A tyrosine on an exposed strand, with an isoleucine lying to either side, was the landmark of this binding site. It belonged to the MJ1316 RNA cyclic group end recognition domain-containing protein from Desulfurococcaceae, and the binder was a nanobody. All structures and binding changes here came from computer prediction, with nothing measured at the bench.

The target: MGRKRGELENWLRRIVFGGFKNNYVIYIRYRTESDEILKPVPGELIIDLRTGYIYTHNEIIPLHRVEEIRDKNNRVLYKRVKNKG

The starting nanobody, numbered sequentially rather than by an antibody scheme: EVQLVESGGGLVQPGGSLRLSCAASGRTDRVILMGWYRQAPGKGRELVAGISAFSGNTGYADSVKGRFTISRDNAKNTLYLQMNSLRPEDTAVYYCAFVVALNEDDPTDRKKYWGQGTLVTVSS

The two are predicted to dock like this:
């Protein structure tokens, strides 16, 4: 069973609209020339959330690129579930 | 095709205040994000403050929280940065930036425009 989109959106709304941005880091899929890595986006850099997208000062990130949400102690609070291949 | 002109920089004593302005002209009808950045000598350009054109929600770098306030005047197409309790470490060239959507249906299709910068020097 994959995670439904509502759980991620609920986490993001809690972080951004609940006043807790500086307590969390969002990890997104990010492609370099040779790799795909998890790139951290600290919650304090998020300026807005609109349907389907996260807005930071220099990026607009579709929600499907979010793989994890961690707290500032690096504990995983949300992780995207994928089927085994 | 957006032009941004900053003004309001200058020399100020520690503890003083300045108000920066960023006047925008050209095609500004699809602005989605606006912000102030700064670059101190020998350092990279860093975010100071940002504001959403959609919600008005703001974000600030930790180093300026409680001292700086970003705001906008949509009628004048102008972005402001009120800087209070200035410190020598706030010395930098300050830049405004506007992010403009190129496609109404896809916000990731966008372009970022920069001003030329305005120098703020905080020194006795």
């Amino acid at each position: 069973m994959g995670r439904k989109r509502g759980e991620l959106e609920n986490w993001l709304r809690r972080i951004v609209f609940g006043g807790f941005k500086n307590n969390y880091v969002i990890y997104i899929r990010y492609r370099t020339e040779s790799d795909e890595i998890l790139k951290p986006v600290p919650g304090e850099l998020i300026i807005d959330l609109r349907t389907g997208y996260i807005y930071t000062h220099n990026e607009i990130i579709p929600l499907h690129r979010v793989e994890e949400i961690r707290d500032k102690n690096n504990r995983v609070l949300y992780k995207r579930v994928k089927n085994k291949g | 095709e957006v032009q941004l002109v900053e003004s309001g920089g200058g020399l100020v004593q520690p503890g003083g205040s300045l108000r920066l302005s960023c006047a925008a002209s050209g095609r500004t009808d699809r602005v989605i994000l606006m912000g102030w950045y700064r670059q101190a000598p020998g350092k990279g350009r860093e975010l100071v403050a940002g504001i959403s054109a959609f919600s008005g929600n703001t974000g600030y770098a930790d180093s300026v929280k409680g001292r700086f306030t970003i705001s906008r005047d949509n009628a004048k197409n102008t972005l402001y940065l009120q800087m209070n309790s200035l410190r020598p470490e706030d010395t930098a060239v300050y830049y405004c930036a506007f992010v403009v959507a190129l496609n109404e249906d896809d916000p990731t299709d966008r372009k970022k425009y920069w001003g030329q910068g305005t120098l703020v020097t905080v020194s006795s």

That tyrosine was the target's Tyr55, and its neighbours were Ile47 and Ile60. The nanobody covered them with its binding loops, CDR1, CDR2 and CDR3, while its framework met the target's His57. Each mutant was made from the best design so far, the working design, and compared with it.

The first mutant changed leucine 33 to glycine and arginine 110 to isoleucine. In CDR1, Leu33 had rested against target Ile47 and Tyr55. In CDR3, Arg110 had touched target Ile60 and hydrogen-bonded to the backbone of Asn58. The pair seemed to hurt predicted binding, and no reliable pose emerged. Losing either the hydrophobic cover or the hydrogen bond could have been responsible.

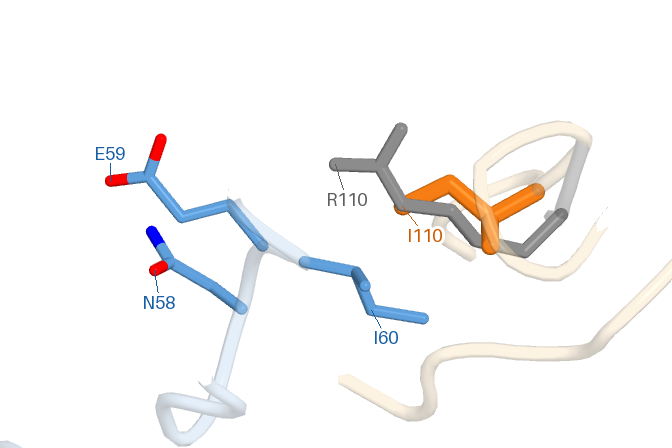
Arginine 110 to isoleucine near target Asn58, Glu59 and Ile60, with the old side chain gray, the new one orange and the target's residues blue. The close-ups each come from a single predicted structure, whose polar contacts are dashed; the text counts only contacts that most of the models share.

Next came isoleucine 51 to valine with proline 107 to tyrosine. Ile51, in CDR2, had only grazed target Ile47, whereas Pro107, in CDR3, had nestled against target Tyr53, Tyr55 and Ile60. Next to the working design, this mutant was predicted to bind worse. Its placement was uncertain, but the more closely packed proline was the likelier loss.

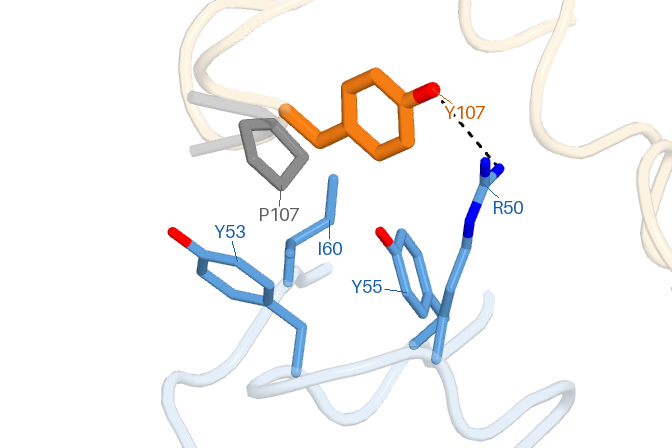
Proline 107 to tyrosine beside target Arg50, Tyr53, Tyr55 and Ile60.

Proline 107 to tyrosine was also tried alone. Interaction with the target was disfavoured in the model, again without a dependable pose, so this substitution was enough to do harm. Proline stiffens a loop and fits snugly against aromatic rings, and tyrosine probably upset that arrangement.

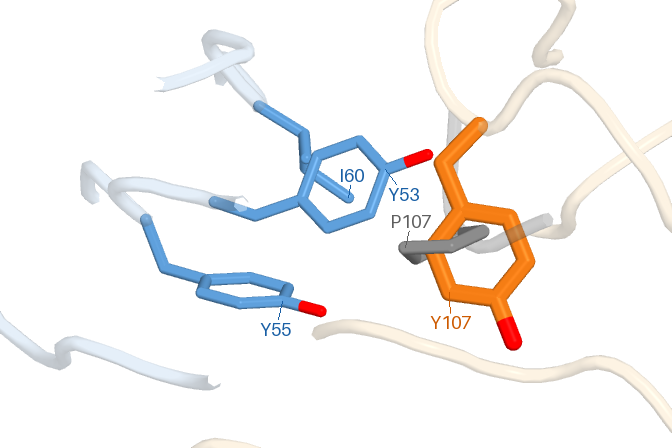
Proline 107 to tyrosine beside target Tyr53, Tyr55 and Ile60.

Another mutant took phenylalanine 54 to arginine and threonine 108 to arginine. Phe54, in CDR2, had lain against target Arg50 and Tyr55, and Thr108 against target Tyr53 and Ile60. The computed verdict was an impaired binder with no settled position. Long, charged side chains may have suited these largely nonpolar contacts poorly, especially near the positive Arg50.

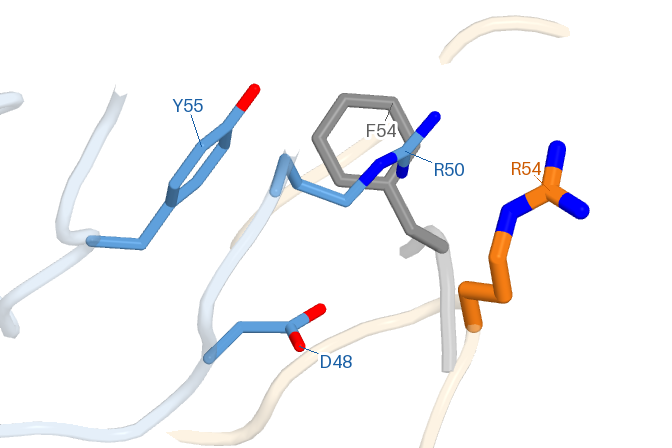
Phenylalanine 54 to arginine near target Asp48, Arg50 and Tyr55.

Leucine 33 to asparagine, phenylalanine 54 to leucine and threonine 108 to valine then altered the contacts around target Ile47, Tyr55 and Ile60 together. The combination appeared to weaken modelled binding and gave no trustworthy pose. A polar group at 33 or the missing ring at 54 might explain it, though neither was isolated.

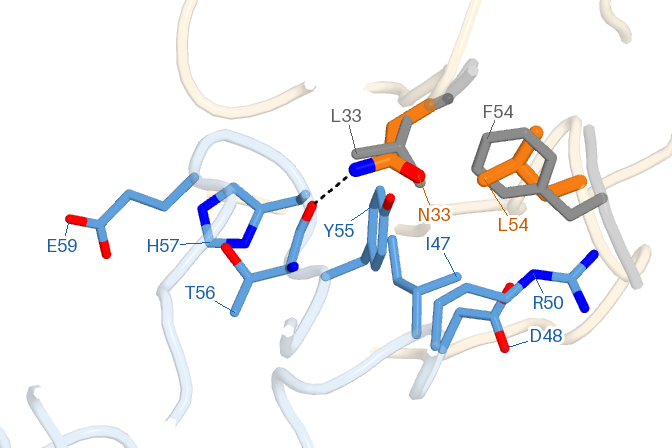
Leucine 33 to asparagine and phenylalanine 54 to leucine, with target Ile47, Arg50 and Tyr55 among the residues drawn.

Asparagine 57 to arginine was paired with arginine 110 to tyrosine. Asn57, in CDR2, had touched target Ile47 and hydrogen-bonded to its backbone, while Arg110 had met target Asn58 and Ile60. This mutant was predicted to bind better and became the working design. Arg57 left Ile47 to lie against Phe17, on a target helix. Tyr110 kept both of its predecessor's interactions, and Thr108 gained contact with target Pro62. The wider footprint may have helped, as may an aromatic ring against Ile60.

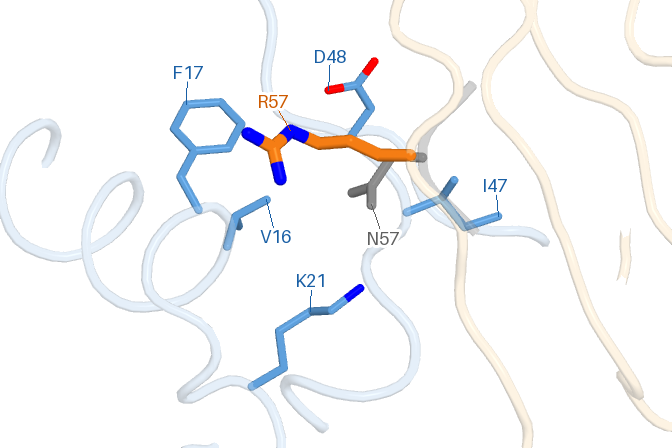
Asparagine 57 to arginine among target Val16, Phe17, Lys21, Ile47 and Asp48.

Proline 107 to leucine put a different hydrophobic side chain where the proline met target Tyr53, Tyr55 and Ile60. The prediction disfavoured the interaction and offered no firm pose. As with tyrosine, hydrophobic bulk apparently could not replace proline's compact, rigid ring.

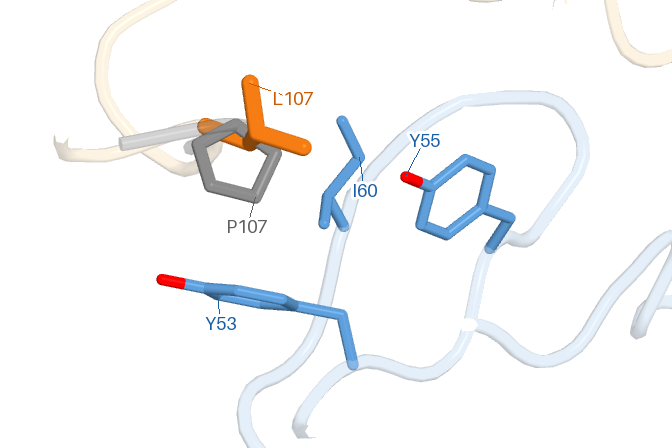
Proline 107 to leucine beside target Tyr53, Tyr55 and Ile60.

The following mutant combined isoleucine 32 to valine, serine 55 to aspartate and tyrosine 110 to phenylalanine. Ile32, in CDR1, had leaned on target Tyr55 and Ile60. Ser55 had hydrogen-bonded to target Asp48, and Tyr110 to the target's Asn58 backbone. The result was a severely impaired binder, by prediction, with no convincing pose. A negative charge facing Asp48 was an obvious suspect, but the trimmed isoleucine and missing hydroxyl could also have contributed.

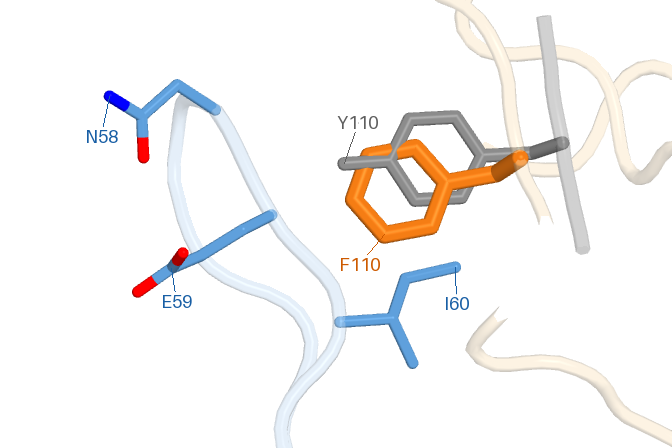
Tyrosine 110 to phenylalanine near target Asn58, Glu59 and Ile60.

Glycine 59 to alanine added a methyl group at a CDR2 position that had just brushed target Lys21. It seemed to help predicted binding and was carried forward. Ala59 now touched target Ile47, although Thr108 lost Pro62. The methyl probably filled a small gap, and may also have steadied the backbone.

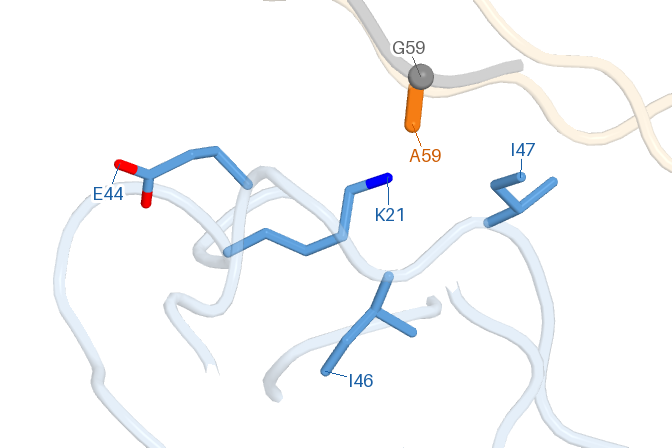
Glycine 59 to alanine near target Lys21, Glu44, Ile46 and Ile47.

Proline 107 to tyrosine returned on this new background, at the same patch of target Tyr53, Tyr55 and Ile60. It was expected to bind worse than the working design. This time there was a pose to inspect: Tyr107 lay against both target tyrosines and made a backbone hydrogen bond to Tyr53, but missed Ile60. Thr108 traded target Ile60 for Pro62, and framework Tyr37 lost its packing against target His57. The larger ring seemed to have pried the loop away from Ile60.

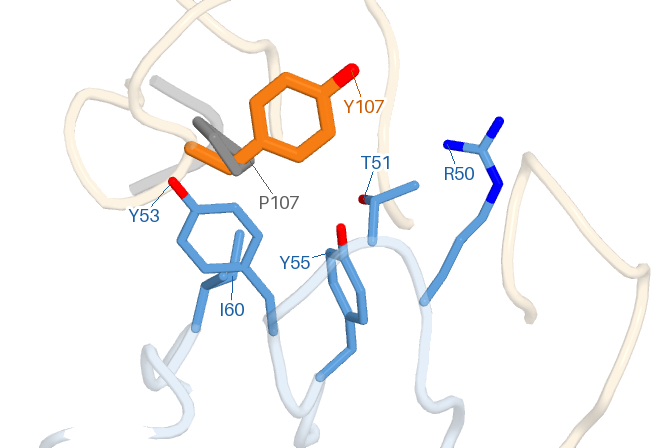
Proline 107 to tyrosine with target Arg50, Thr51, Tyr53, Tyr55 and Ile60.

Glycine 50 to alanine came with threonine 58 to tyrosine, both in CDR2. Gly50 had scarcely reached target Ile47, and Thr58 had made a backbone hydrogen bond to target Lys21. Interaction was favoured in the model, and this became the working design. Ala50 took over the Ile47 contact from Ala59, while Tyr58 only skimmed target Lys21 and Ile47. Tyr37 exchanged packing on target His57 for an added hydrogen bond to it, and the binder's Asp62 no longer sat close to the like-charged target Glu44. Closer packing and less repulsion were plausible reasons, but the credit could not be divided.

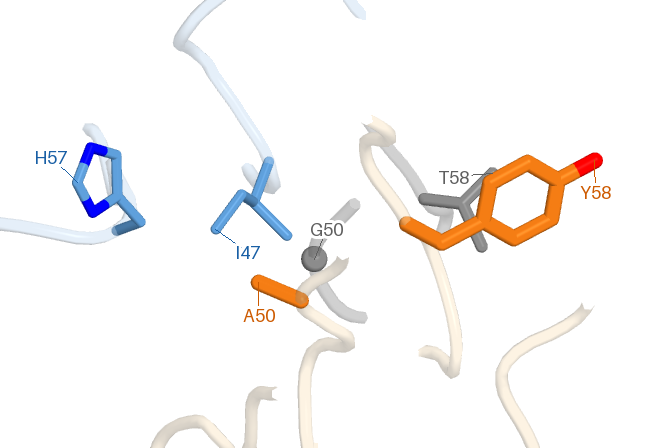
Threonine 58 to tyrosine and glycine 50 to alanine, with target Ile47 and His57.

Isoleucine 32 to lysine and alanine 50 to leucine replaced the side chains lying on target Tyr55 and Ile60, and on Ile47, respectively. The computed verdict was a greatly impaired binder that could not be placed reliably. Lysine may have buried a charge, and leucine may have overfilled a space suited to a methyl.

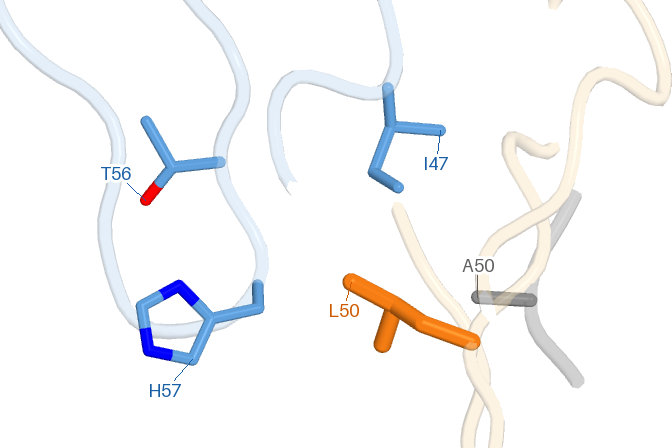
Alanine 50 to leucine near target Ile47, Thr56 and His57.

Then arginine 57 went to proline and aspartate 106 to lysine. Arg57 had reached target Phe17, while Asp106, in CDR3, had made only glancing contact with target Tyr53. Predicted binding suffered badly, leaving no credible pose. Proline could have shortened the reach and distorted CDR2, though the charge reversal might also have mattered.

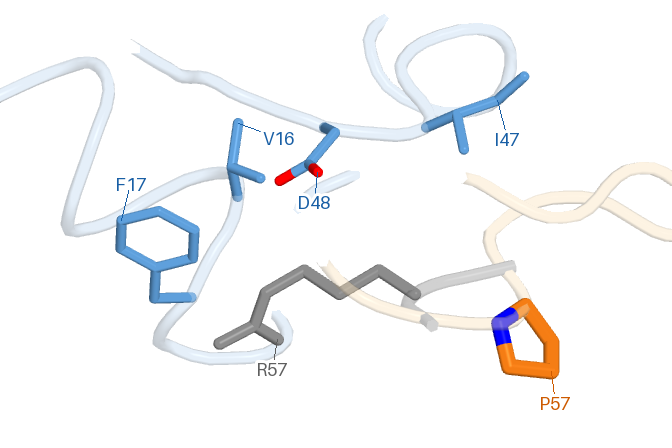
Arginine 57 to proline, laid onto the earlier design's pose, with target Val16, Phe17, Ile47 and Asp48.

Phenylalanine 54 to tyrosine added a hydroxyl to the ring resting on target Arg50 and Tyr55. The mutant was predicted to bind about equally well, and Phe54 stayed. Tyr54 made the same contacts, suggesting that the ring did the work.

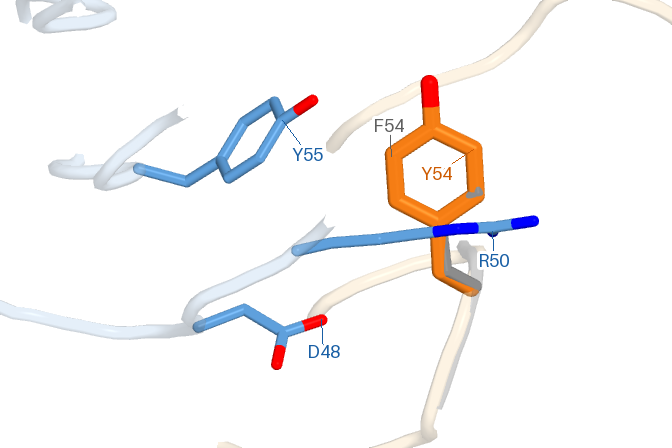
Phenylalanine 54 to tyrosine near target Asp48, Arg50 and Tyr55.

A further mutant carried leucine 33 to valine, valine 99 to serine and aspartate 109 to valine. Leu33 had covered target Ile47 and Tyr55, while the two CDR3 residues had no steady target contact. The model favoured this interaction, and all three were kept. Val33 preserved the leucine's contacts, Ser99 lightly touched target His57, and Val109 stayed clear. Tyr37 again packed against His57, and Tyr110 picked its hydrogen bond to the target's Asn58 backbone back up. The nanobody may have settled more closely, but the contacts singled out no one substitution.

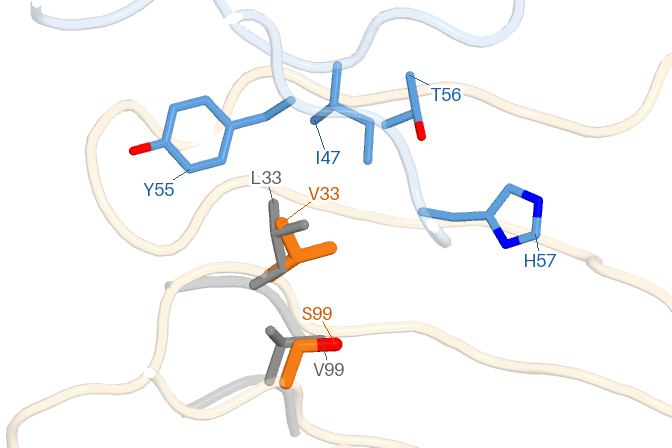
Leucine 33 to valine and valine 99 to serine, with target Ile47, Tyr55, Thr56 and His57.

Phenylalanine 54 to aspartate placed a negative charge where the ring had met target Arg50 and Tyr55. The predicted verdict was a heavily impaired binder. Asp54 did form a salt bridge with Arg50, Arg57 formed another with target Asp48, and Thr108 touched target Pro62. Yet both position 54 and Val33 lost Tyr55. Surface salt bridges, which compete with water, apparently could not repay the lost aromatic packing.

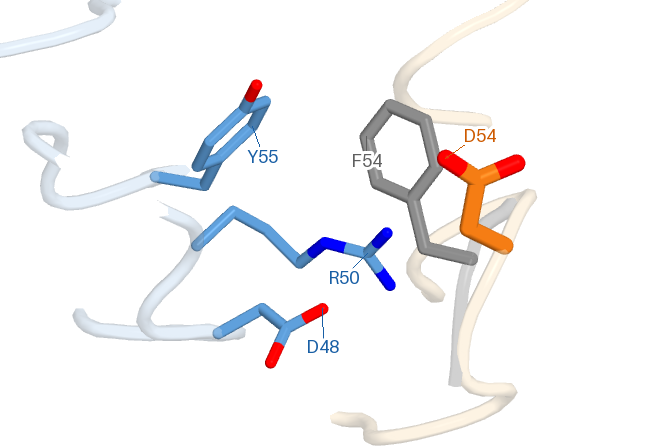
Phenylalanine 54 to aspartate near target Asp48, Arg50 and Tyr55.

The best design overall therefore carried Val33, Ala50, Arg57, Tyr58, Ala59, Ser99, Val109 and Tyr110. It was predicted to bind far better than the starting nanobody, with a confidently modelled interface.

Its sequence: EVQLVESGGGLVQPGGSLRLSCAASGRTDRVIVMGWYRQAPGKGRELVAAISAFSGRYAYADSVKGRFTISRDNAKNTLYLQMNSLRPEDTAVYYCAFSVALNEDDPTVYKKYWGQGTLVTVSS

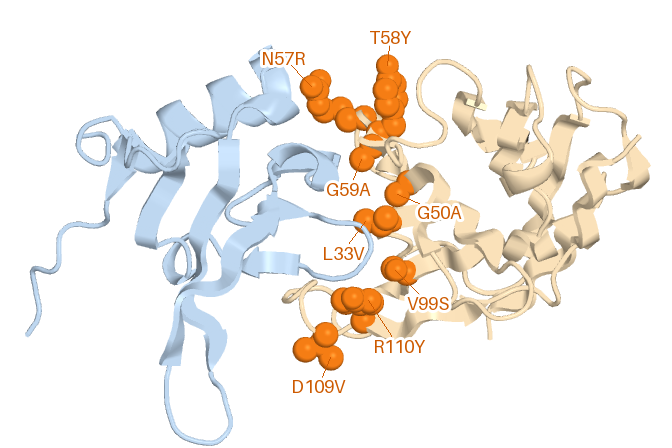
The final complex, with the target pale blue, the binder pale orange and the side chains that differ from the start as orange spheres.

The predictions favoured close, mostly nonpolar cover over the target's Tyr55, Ile47 and Ile60. Single substitutions gave the clearest guidance: keep proline at binder position 107, keep an aromatic ring at 54, and prefer alanine to glycine at 59. With less certainty, the models favoured branched hydrophobic residues at 32 and 33, alanine at 50, threonine at 108, arginine at 57 reaching target Phe17, and tyrosine at 110.

Hydrogen bonds ringed this core. The binder's Ser52 and Ser55 held target Asp48, Tyr37 and Lys112 held target His57, Tyr110 held target Asn58, and the backbone of Tyr58 held target Lys21. The predictions argued against bulk at 107 and against trading the ring at 54 for a salt bridge. More tentatively, they warned against a large side chain at 50, proline at 57, charge on the hydrophobic patch and an acid facing the target's Asp48.